Edits to a minibinder against a DUF1997 domain-containing protein

The target is a DUF1997 domain-containing protein from Chlorobiaceae.

Target sequence: MLEMKATGKSKGQWMFYRNFDDTVDYLSDHTRILSYNPFCHKVEPLDRDEAYRWHFRVTDPQNNPFDVIFNIQQETEILVDLPDEVASMDPEEMSDEMIRQFTVGRKITWRPLAQDKTFTMPEKYLFEGQVTADMLIVPVQQEQTRVDFDLWVNVAFLLYPAFRIVPEKVVRTMVSTGMSLIMQTATNHMFQKISKEFGKIRKL

Starting binder sequence: KRKFTKEDFQEYRRALREIVDIFLNLLDEINGNSGFDFDDDDDDDERDLKEKFLERADRIEDEFEEIFEDYFED

Structure prediction before any mutation:
Amino acid sequence: MLEMKATGKSKGQWMFYRNFDDTVDYLSDHTRILSYNPFCHKVEPLDRDEAYRWHFRVTDPQNNPFDVIFNIQQETEILVDLPDEVASMDPEEMSDEMIRQFTVGRKITWRPLAQDKTFTMPEKYLFEGQVTADMLIVPVQQEQTRVDFDLWVNVAFLLYPAFRIVPEKVVRTMVSTGMSLIMQTATNHMFQKISKEFGKIRKL
Amino acid sequence: KRKFTKEDFQEYRRALREIVDIFLNLLDEINGNSGFDFDDDDDDDERDLKEKFLERADRIEDEFEEIFEDYFED
Repeated sequence: MLEMKATGKSKGQWMFYRNFDDTVDYLSDHTRILSYNPFCHKVEPLDRDEAYRWHFRVTDPQNNPFDVIFNIQQETEILVDLPDEVASMDPEEMSDEMIRQFTVGRKITWRPLAQDKTFTMPEKYLFEGQVTADMLIVPVQQEQTRVDFDLWVNVAFLLYPAFRIVPEKVVRTMVSTGMSLIMQTATNHMFQKISKEFGKIRKL
Repeated sequence: KRKFTKEDFQEYRRALREIVDIFLNLLDEINGNSGFDFDDDDDDDERDLKEKFLERADRIEDEFEEIFEDYFED
């Protein structure tokens, strides 16, 4: 078995016909959002605040299950646009009302944990990956909220001996391109399900 | 040193096709498991991505076949 790495990406922009606060609240529950991905098997909290393990499962054509693990740290940032007269204020001295008045968006990020976790493959079916994702949520009008999503994934996988006749560069290219196809399709389906469960959206 | 045989080339083509089929099968799983009907705009985007993936696979196979034709003898 040859260990290989591949990178996939997906992105999208949507207009939500809901207000900013409701949209932020809905999209902040990433466990619910990930449950819309048919490959998501489990999301588990880790022993660290806002840290989670995303456990995905896929099946190859020989019906061997493949499990991919992402250990991530979620962070949320309130985006503000401060006038000059308040721009020098200590952020800790700003009231909740001032922050709300100058809020122009919300950014949710998911980053790989910086832990030294040694991934052991107890056979050939469990892999650890790295995910980086950004979700930018911006109020446009009272009942219109723009959402921008970007996702990058790196995974390590084992190449069956039968595939070793294919040059490594070719395998890497095909897997990365195929991953991006799958990831983009899954992302689109996730937001389409959001449209049916939460409220109408429009792809931009 | 052992030259690539016609059987080696057929094994390569089979392996490459299997890699492609893995992703096409996963794509079918997404579409079947979601159970939702999608807008025409979404269909166009997915078709474009799938088409680009398949075109890349075809180019890789053609380039490799061209190289192997000079090395085949039986």

All structures and effects on binding here are a model's presumably reasonable predictions, not measurements.

The mutant L16K+D42E+L49Y+F53W underperforms the starting binder, the initial template, by a wide margin in silico. The model cannot place it reliably. In the template, binder Phe53 lies against target Met174, Thr177, Gly178 and Leu181, with binder Leu49 nearby on target Gln184. Enlarging both may crowd this helical face, though the other edits could also be responsible.

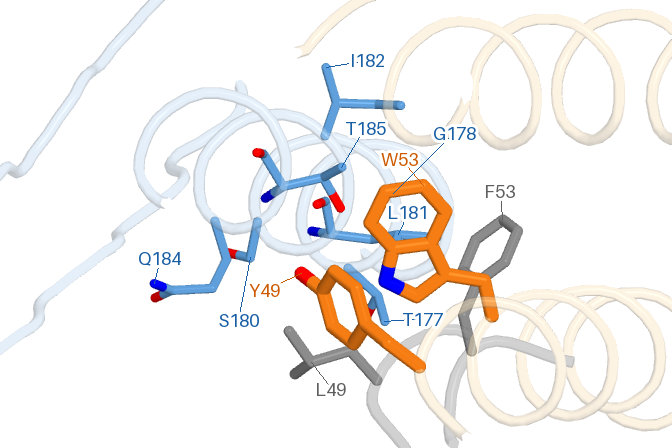
F53W and L49Y overlaid on the template's pose near target Thr177, Gly178, Leu181 and Gln184, with old side chains gray, new ones orange and target residues blue. Throughout, dashed lines are the polar contacts of just the one model drawn; the text goes by what most predictions agree on, which may be fewer bonds.

E18M+F23Y+F64E also underperforms heavily in silico, and its position is uncertain. Binder Phe23 normally covers target Val175, Gly178 and Met179, a nonpolar patch that may suit a hydroxyl poorly. F64E adds a charge where the binder grazed target Pro167, and E18M alters a contact with target Phe163.

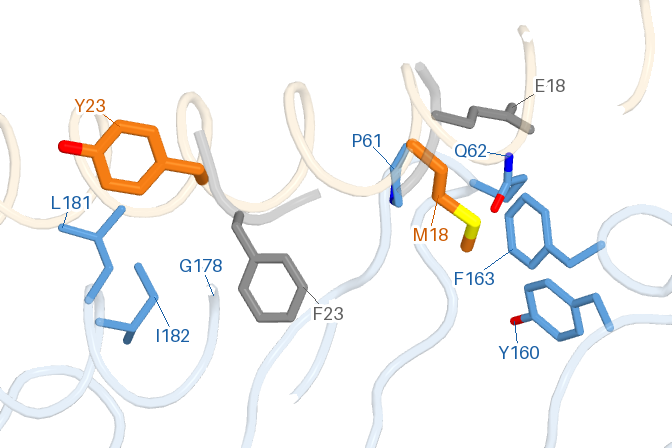
F23Y and E18M overlaid on the template's pose near target Tyr160, Phe163, Gly178 and Ile182.

F4Y+A15E+E29Q strongly outperforms the template in silico and replaces it. Binder Tyr4 settles on target Ile165, which Phe4 only brushed. Where binder Ala15 met target Phe163, Glu15 reaches target Tyr160 and hydrogen bonds to the backbone of Ala162. Binder Gln29 keeps the contact with target Phe39 and adds hydrogen bonds to Thr59, plausibly because an amide can donate as well as accept. The pose also shifts, moving binder Tyr12 from target Val166 and Pro167 to Pro161 and Ala162, so no single edit earns the credit.

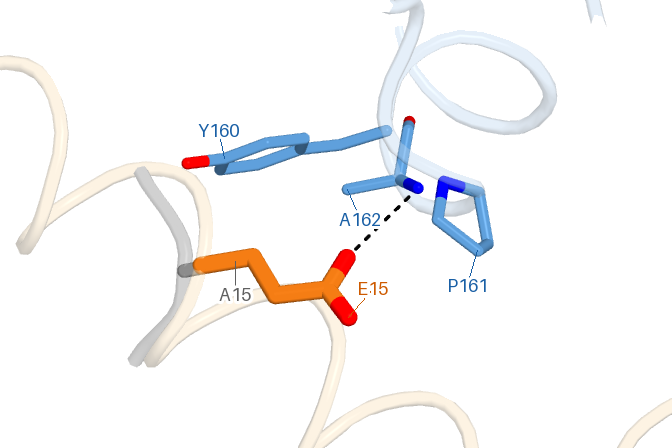
A15E near target Tyr160, Pro161 and Ala162, with the old binder overlaid on the new pose.

L16V+N31V+S34L+L49N underperforms the new template severely in silico, without a dependable pose. Binder Leu16 had rested on target Ala162 and Phe163, and binder Leu49 on target Ser180, Leu181 and Gln184. Both replacements offer less nonpolar surface, while N31V removes the group that hydrogen bonded to target His189.

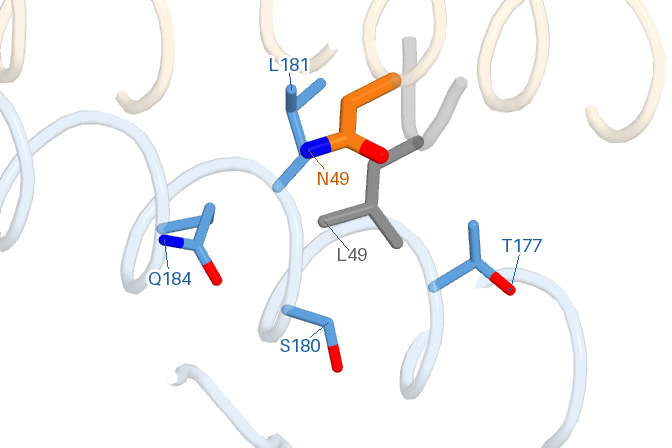
L49N overlaid on the template's pose near target Ser180, Leu181 and Gln184.

With Y4G+D21E+F64R, the mutant underperforms by a large margin in silico. Binder Tyr4 and Phe64 both met target Ile165, and neither replacement holds a contact. Binder Phe9 loses that residue too. The hydrophobic target loop probably needs nonpolar cover that glycine and arginine supply poorly.

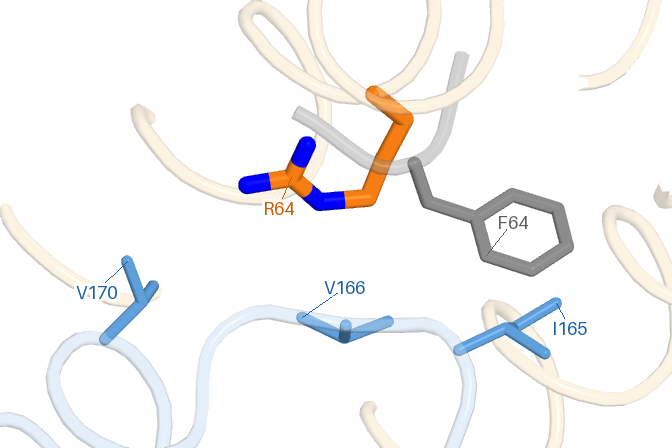
F64R near target Ile165, Val166 and Val170.

I19P+N25E+I30V greatly underperforms in silico and cannot be positioned with confidence. Binder Ile19 had touched target Tyr160, Phe163 and Met174, and proline there probably disrupts the first helix. Valine also shortens binder Ile30, which bridged target Phe39 and Ile182, while binder Glu25 puts an acid near target Asp60.

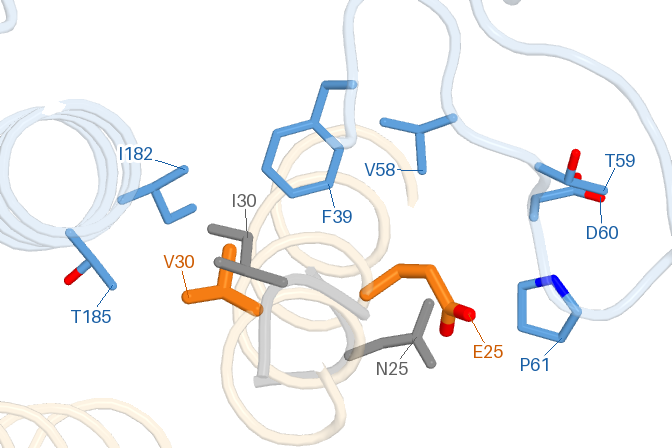
I30V and N25E near target Phe39, Thr59, Asp60, Ile182 and Thr185.

In silico, N25H+D43I+D45M+F53I underperforms sharply, again with no reliable placement. The edits remove the acids behind salt bridges from binder Asp43 to target Lys203 and binder Asp45 to target Lys11. They also take away the binder's ring over target Gly178 and change binder Asn25, which bonded to the backbone of target Thr59. Their effects cannot be separated here.

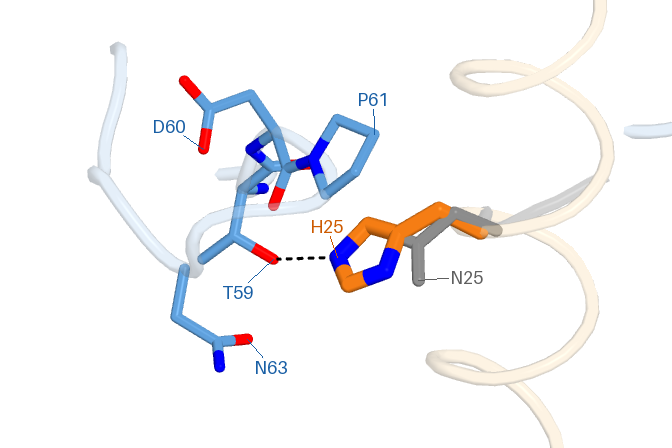
N25H near target Thr59, Asp60 and Pro61.

E18V+N25M+L26V+D45W underperforms substantially in silico. Binder Val26 still meets target Phe39 and Ile182 but misses Val58, which leucine reached. The hydrogen bonds from binder position 25 to the backbone of target Thr59, and from binder Gln29 to its side chain, disappear. Binder Trp45 trades the salt bridge with target Lys11 for nonpolar contact and a hydrogen bond to Gln184, apparently without making up the losses.

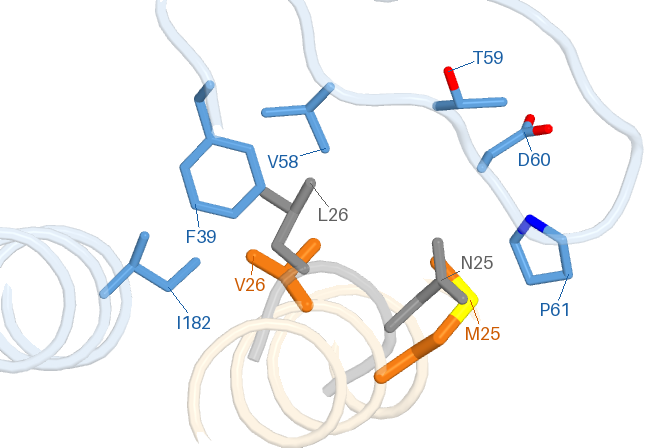
L26V and N25M near target Phe39, Val58, Thr59, Pro61 and Ile182.

The mutant F9Y+L26I+F53Q+F64L underperforms drastically in silico, and its pose is unresolved. Binder Phe53 has now become tryptophan, isoleucine and glutamine, always alongside other edits and always with this result. Its flat ring may fit especially well over target Gly178, which has no side chain. Changes to the binder's contacts with target Val58 and Ile165 could contribute too.

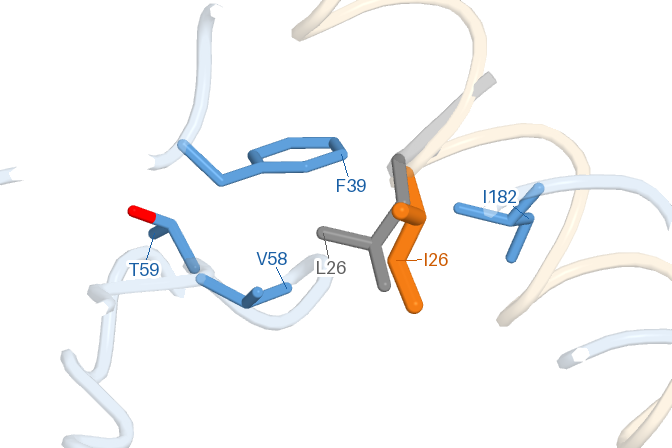
L26I near target Phe39, Val58 and Ile182.

Q29L+F38K+L49M+I67V underperforms by a wide margin in silico. Binder Met49 and Val67 keep their predecessors' partners, and binder Lys38 only skims the target. The clearest local loss is at binder position 29, where leucine still touches target Phe39 but cannot hydrogen bond to Thr59. Binder Glu15 also loses its bond to target Ala162.

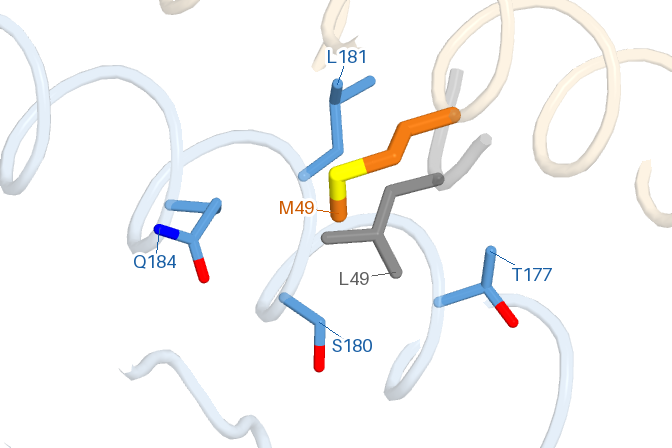
L49M near target Ser180, Leu181 and Gln184.

N25H+F36E+D41A+F68A outperforms in silico and becomes the template. Binder His25 keeps asparagine's backbone hydrogen bond to target Thr59 and its contact with Pro61, while adding a bond to the backbone of Asp60. The other edited positions make no lasting contact, and binder position 36 gives up target Lys196. Histidine is a plausible source of the gain, though it is not isolated. The earlier N25H mutant's poor showing therefore probably reflects its other edits.

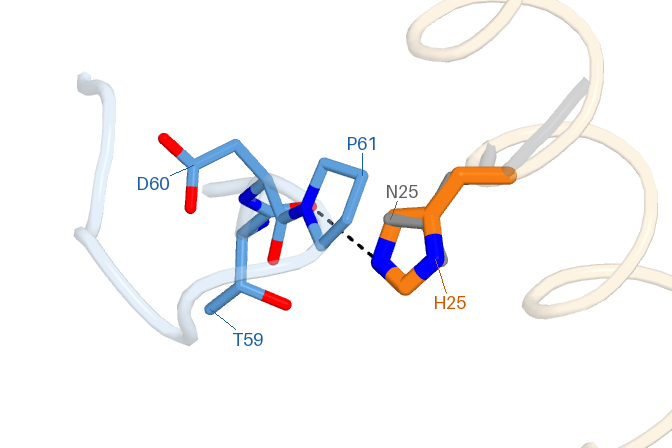
N25H near target Thr59, Asp60 and Pro61.

Y12M+I30L+E46L performs about level with the template in silico and is not adopted. Binder Leu30 occupies much the same site as isoleucine, against target Pro38, Phe39, Ile182, Thr185 and Ala186. Binder Met12 exchanges target Pro161 and Ile165 for Phe163, and binder Leu46 drops the hydrogen bond to target Asn188. These positions seem to have some latitude, unless gains and losses cancel.

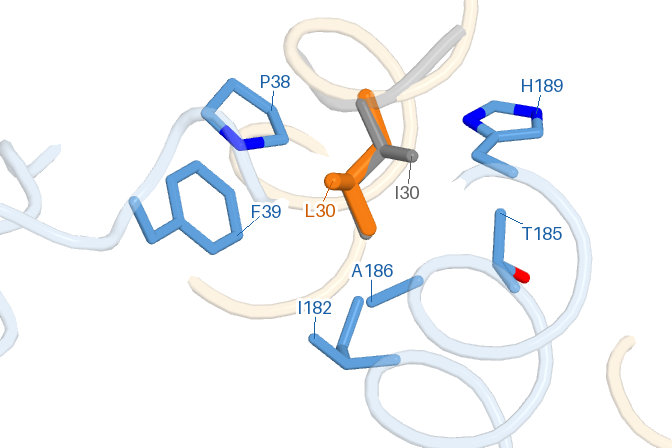
I30L near target Pro38, Phe39, Ile182, Thr185, Ala186 and His189.

F23Y+N31T+E36H underperforms in silico. Binder Tyr23 hydrogen bonds to the backbone of target Val175 but loses phenylalanine's contact with Met179, and binder Val20 leaves target Met174. The other edited positions have little contact before or after. As with the earlier F23Y mutant, the cost of burying a hydroxyl is a reasonable suspect.

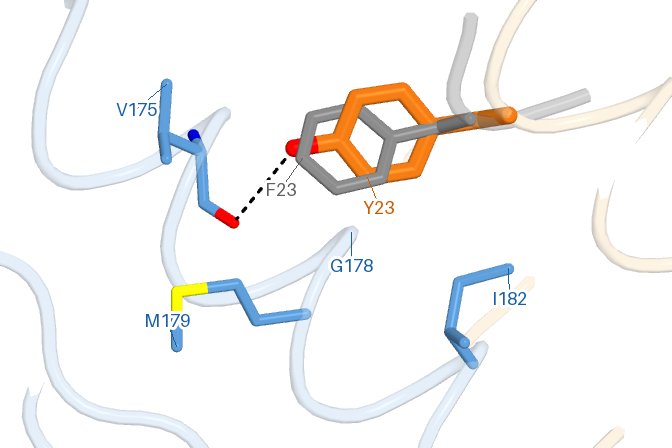
F23Y near target Val175, Gly178, Met179 and Ile182.

For K3A+E15V+I22H, the result is heavy underperformance in silico. Binder His22 gains a backbone hydrogen bond to target Thr59 and contacts with Asp60, Pro61 and Phe66, where isoleucine only grazed Pro61. However, binder Val15 meets target Phe163 instead of Ala162, and binder Tyr12 loses target Pro161. New contacts at one site may not repay a disturbed fit at another.

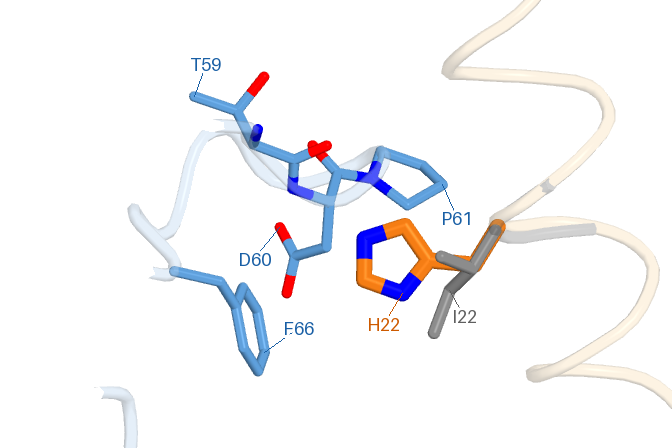
I22H near target Thr59, Asp60, Pro61 and Phe66.

F23W+L26T+I67Y falls far short, underperforming the template in silico. Binder Trp23 keeps phenylalanine's partners and adds target Ile182, but binder Leu27 loses Ile182 and Thr185, which suggests crowding. Binder Thr26, like valine before it, misses target Val58 and also brings a hydroxyl into a hydrophobic site. Binder Tyr67 stays on target Ile165.

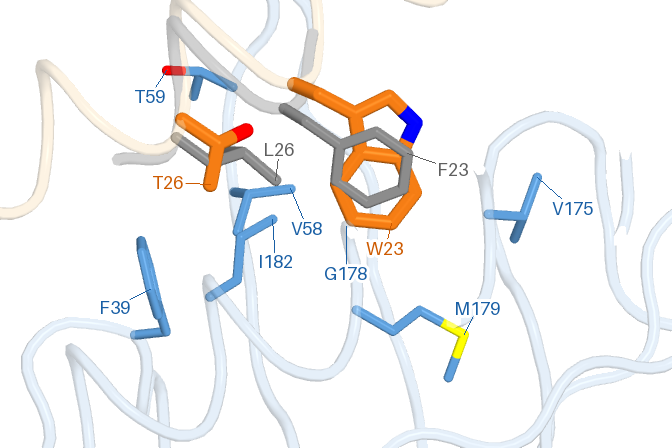
F23W and L26T near target Phe39, Val58, Gly178, Met179 and Ile182.

Y4S+E15I+L49Y+I60P underperforms severely in silico. Binder Ile60 had covered target Val170, Val171 and Met174, whereas proline holds none of them and probably distorts the second helix. Binder Ser4 loses target Ile165, and binder Ile15, like valine, leaves target Ala162 for Phe163. Binder Tyr49 retains leucine's partners, so its role is unclear.

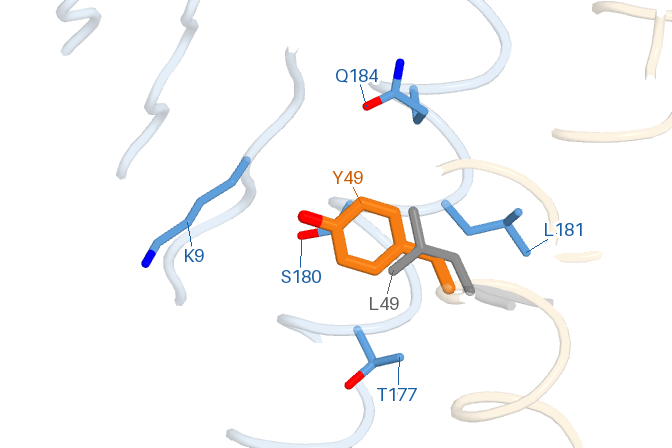
L49Y near target Ser180, Leu181 and Gln184.

I19R+V20L+R56Y+I67L also underperforms greatly in silico. Binder Arg19 loses isoleucine's contact with target Met174 and brings a charge beside Phe163. Binder Tyr56 gains target Val170 but gives up arginine's hydrogen bond to Thr177. The two new leucines keep their predecessors' partners, making the other edits likelier causes.

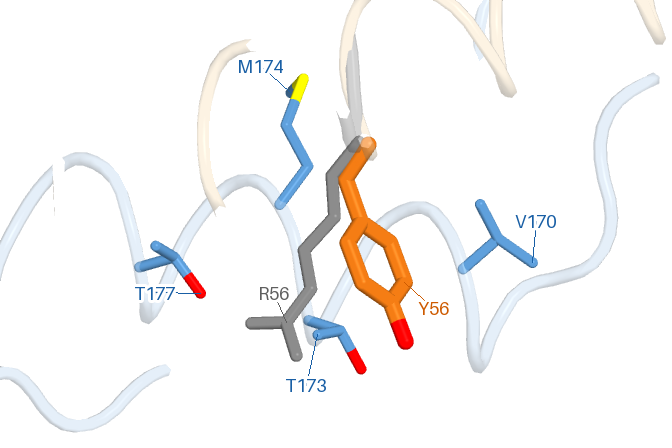
R56Y near target Val170, Thr173, Met174 and Thr177.

K50R+I60V+F64Y roughly matches the template in silico and is not kept. Binder Arg50 stays on target Leu181, binder Val60 keeps target Val170 and Met174 but loses Val171, and binder Tyr64 keeps target Val166 but loses Ile165. Conservative changes appear tolerable here, perhaps helped by a new contact between binder Ala57 and target Met174.

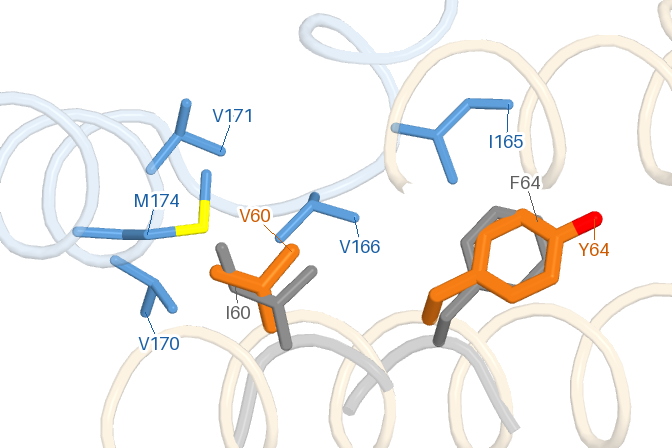
I60V and F64Y near target Ile165, Val166, Val170, Val171 and Met174.

The best design overall carries F4Y+A15E+E29Q and N25H+F36E+D41A+F68A. It far outperforms the starting binder in silico, with a confidently predicted interface.

Final binder sequence: KRKYTKEDFQEYRRELREIVDIFLHLLDQINGNSGEDFDDADDDDERDLKEKFLERADRIEDEFEEIAEDYFED

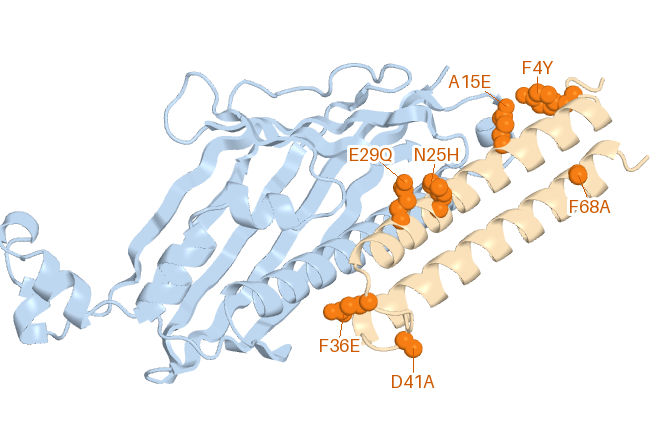
The final complex, with the target pale blue, the binder pale orange and side chains that differ from the start as orange spheres.

The predictions favor a hydrophobic core along the target helix from Val170 to His189, although every inference rests on combined edits. Binder positions 23 and 53 do best with phenylalanine over target Gly178. Position 26 favors leucine, which reaches target Val58, and position 30 accepts isoleucine or leucine between target Phe39 and Ile182. Binder positions 19, 49 and 60 suit aliphatic side chains, while aromatics at 4, 9 and 64 cover the target loop around Ile165.

At the edges, the predictions favor binder His25 and Gln29 hydrogen bonding around target Thr59, binder Glu15 beside target Ala162, and binder Arg56 at target Thr177. Acids at binder positions 43 and 45 complement target Lys203. The changes to avoid are prolines in the binder's helices, charges or hydroxyls in the hydrophobic core, larger rings over target Gly178, shorter side chains at binder positions 4 and 26, and nonpolar replacements for the polar edge residues at 15, 25 and 29.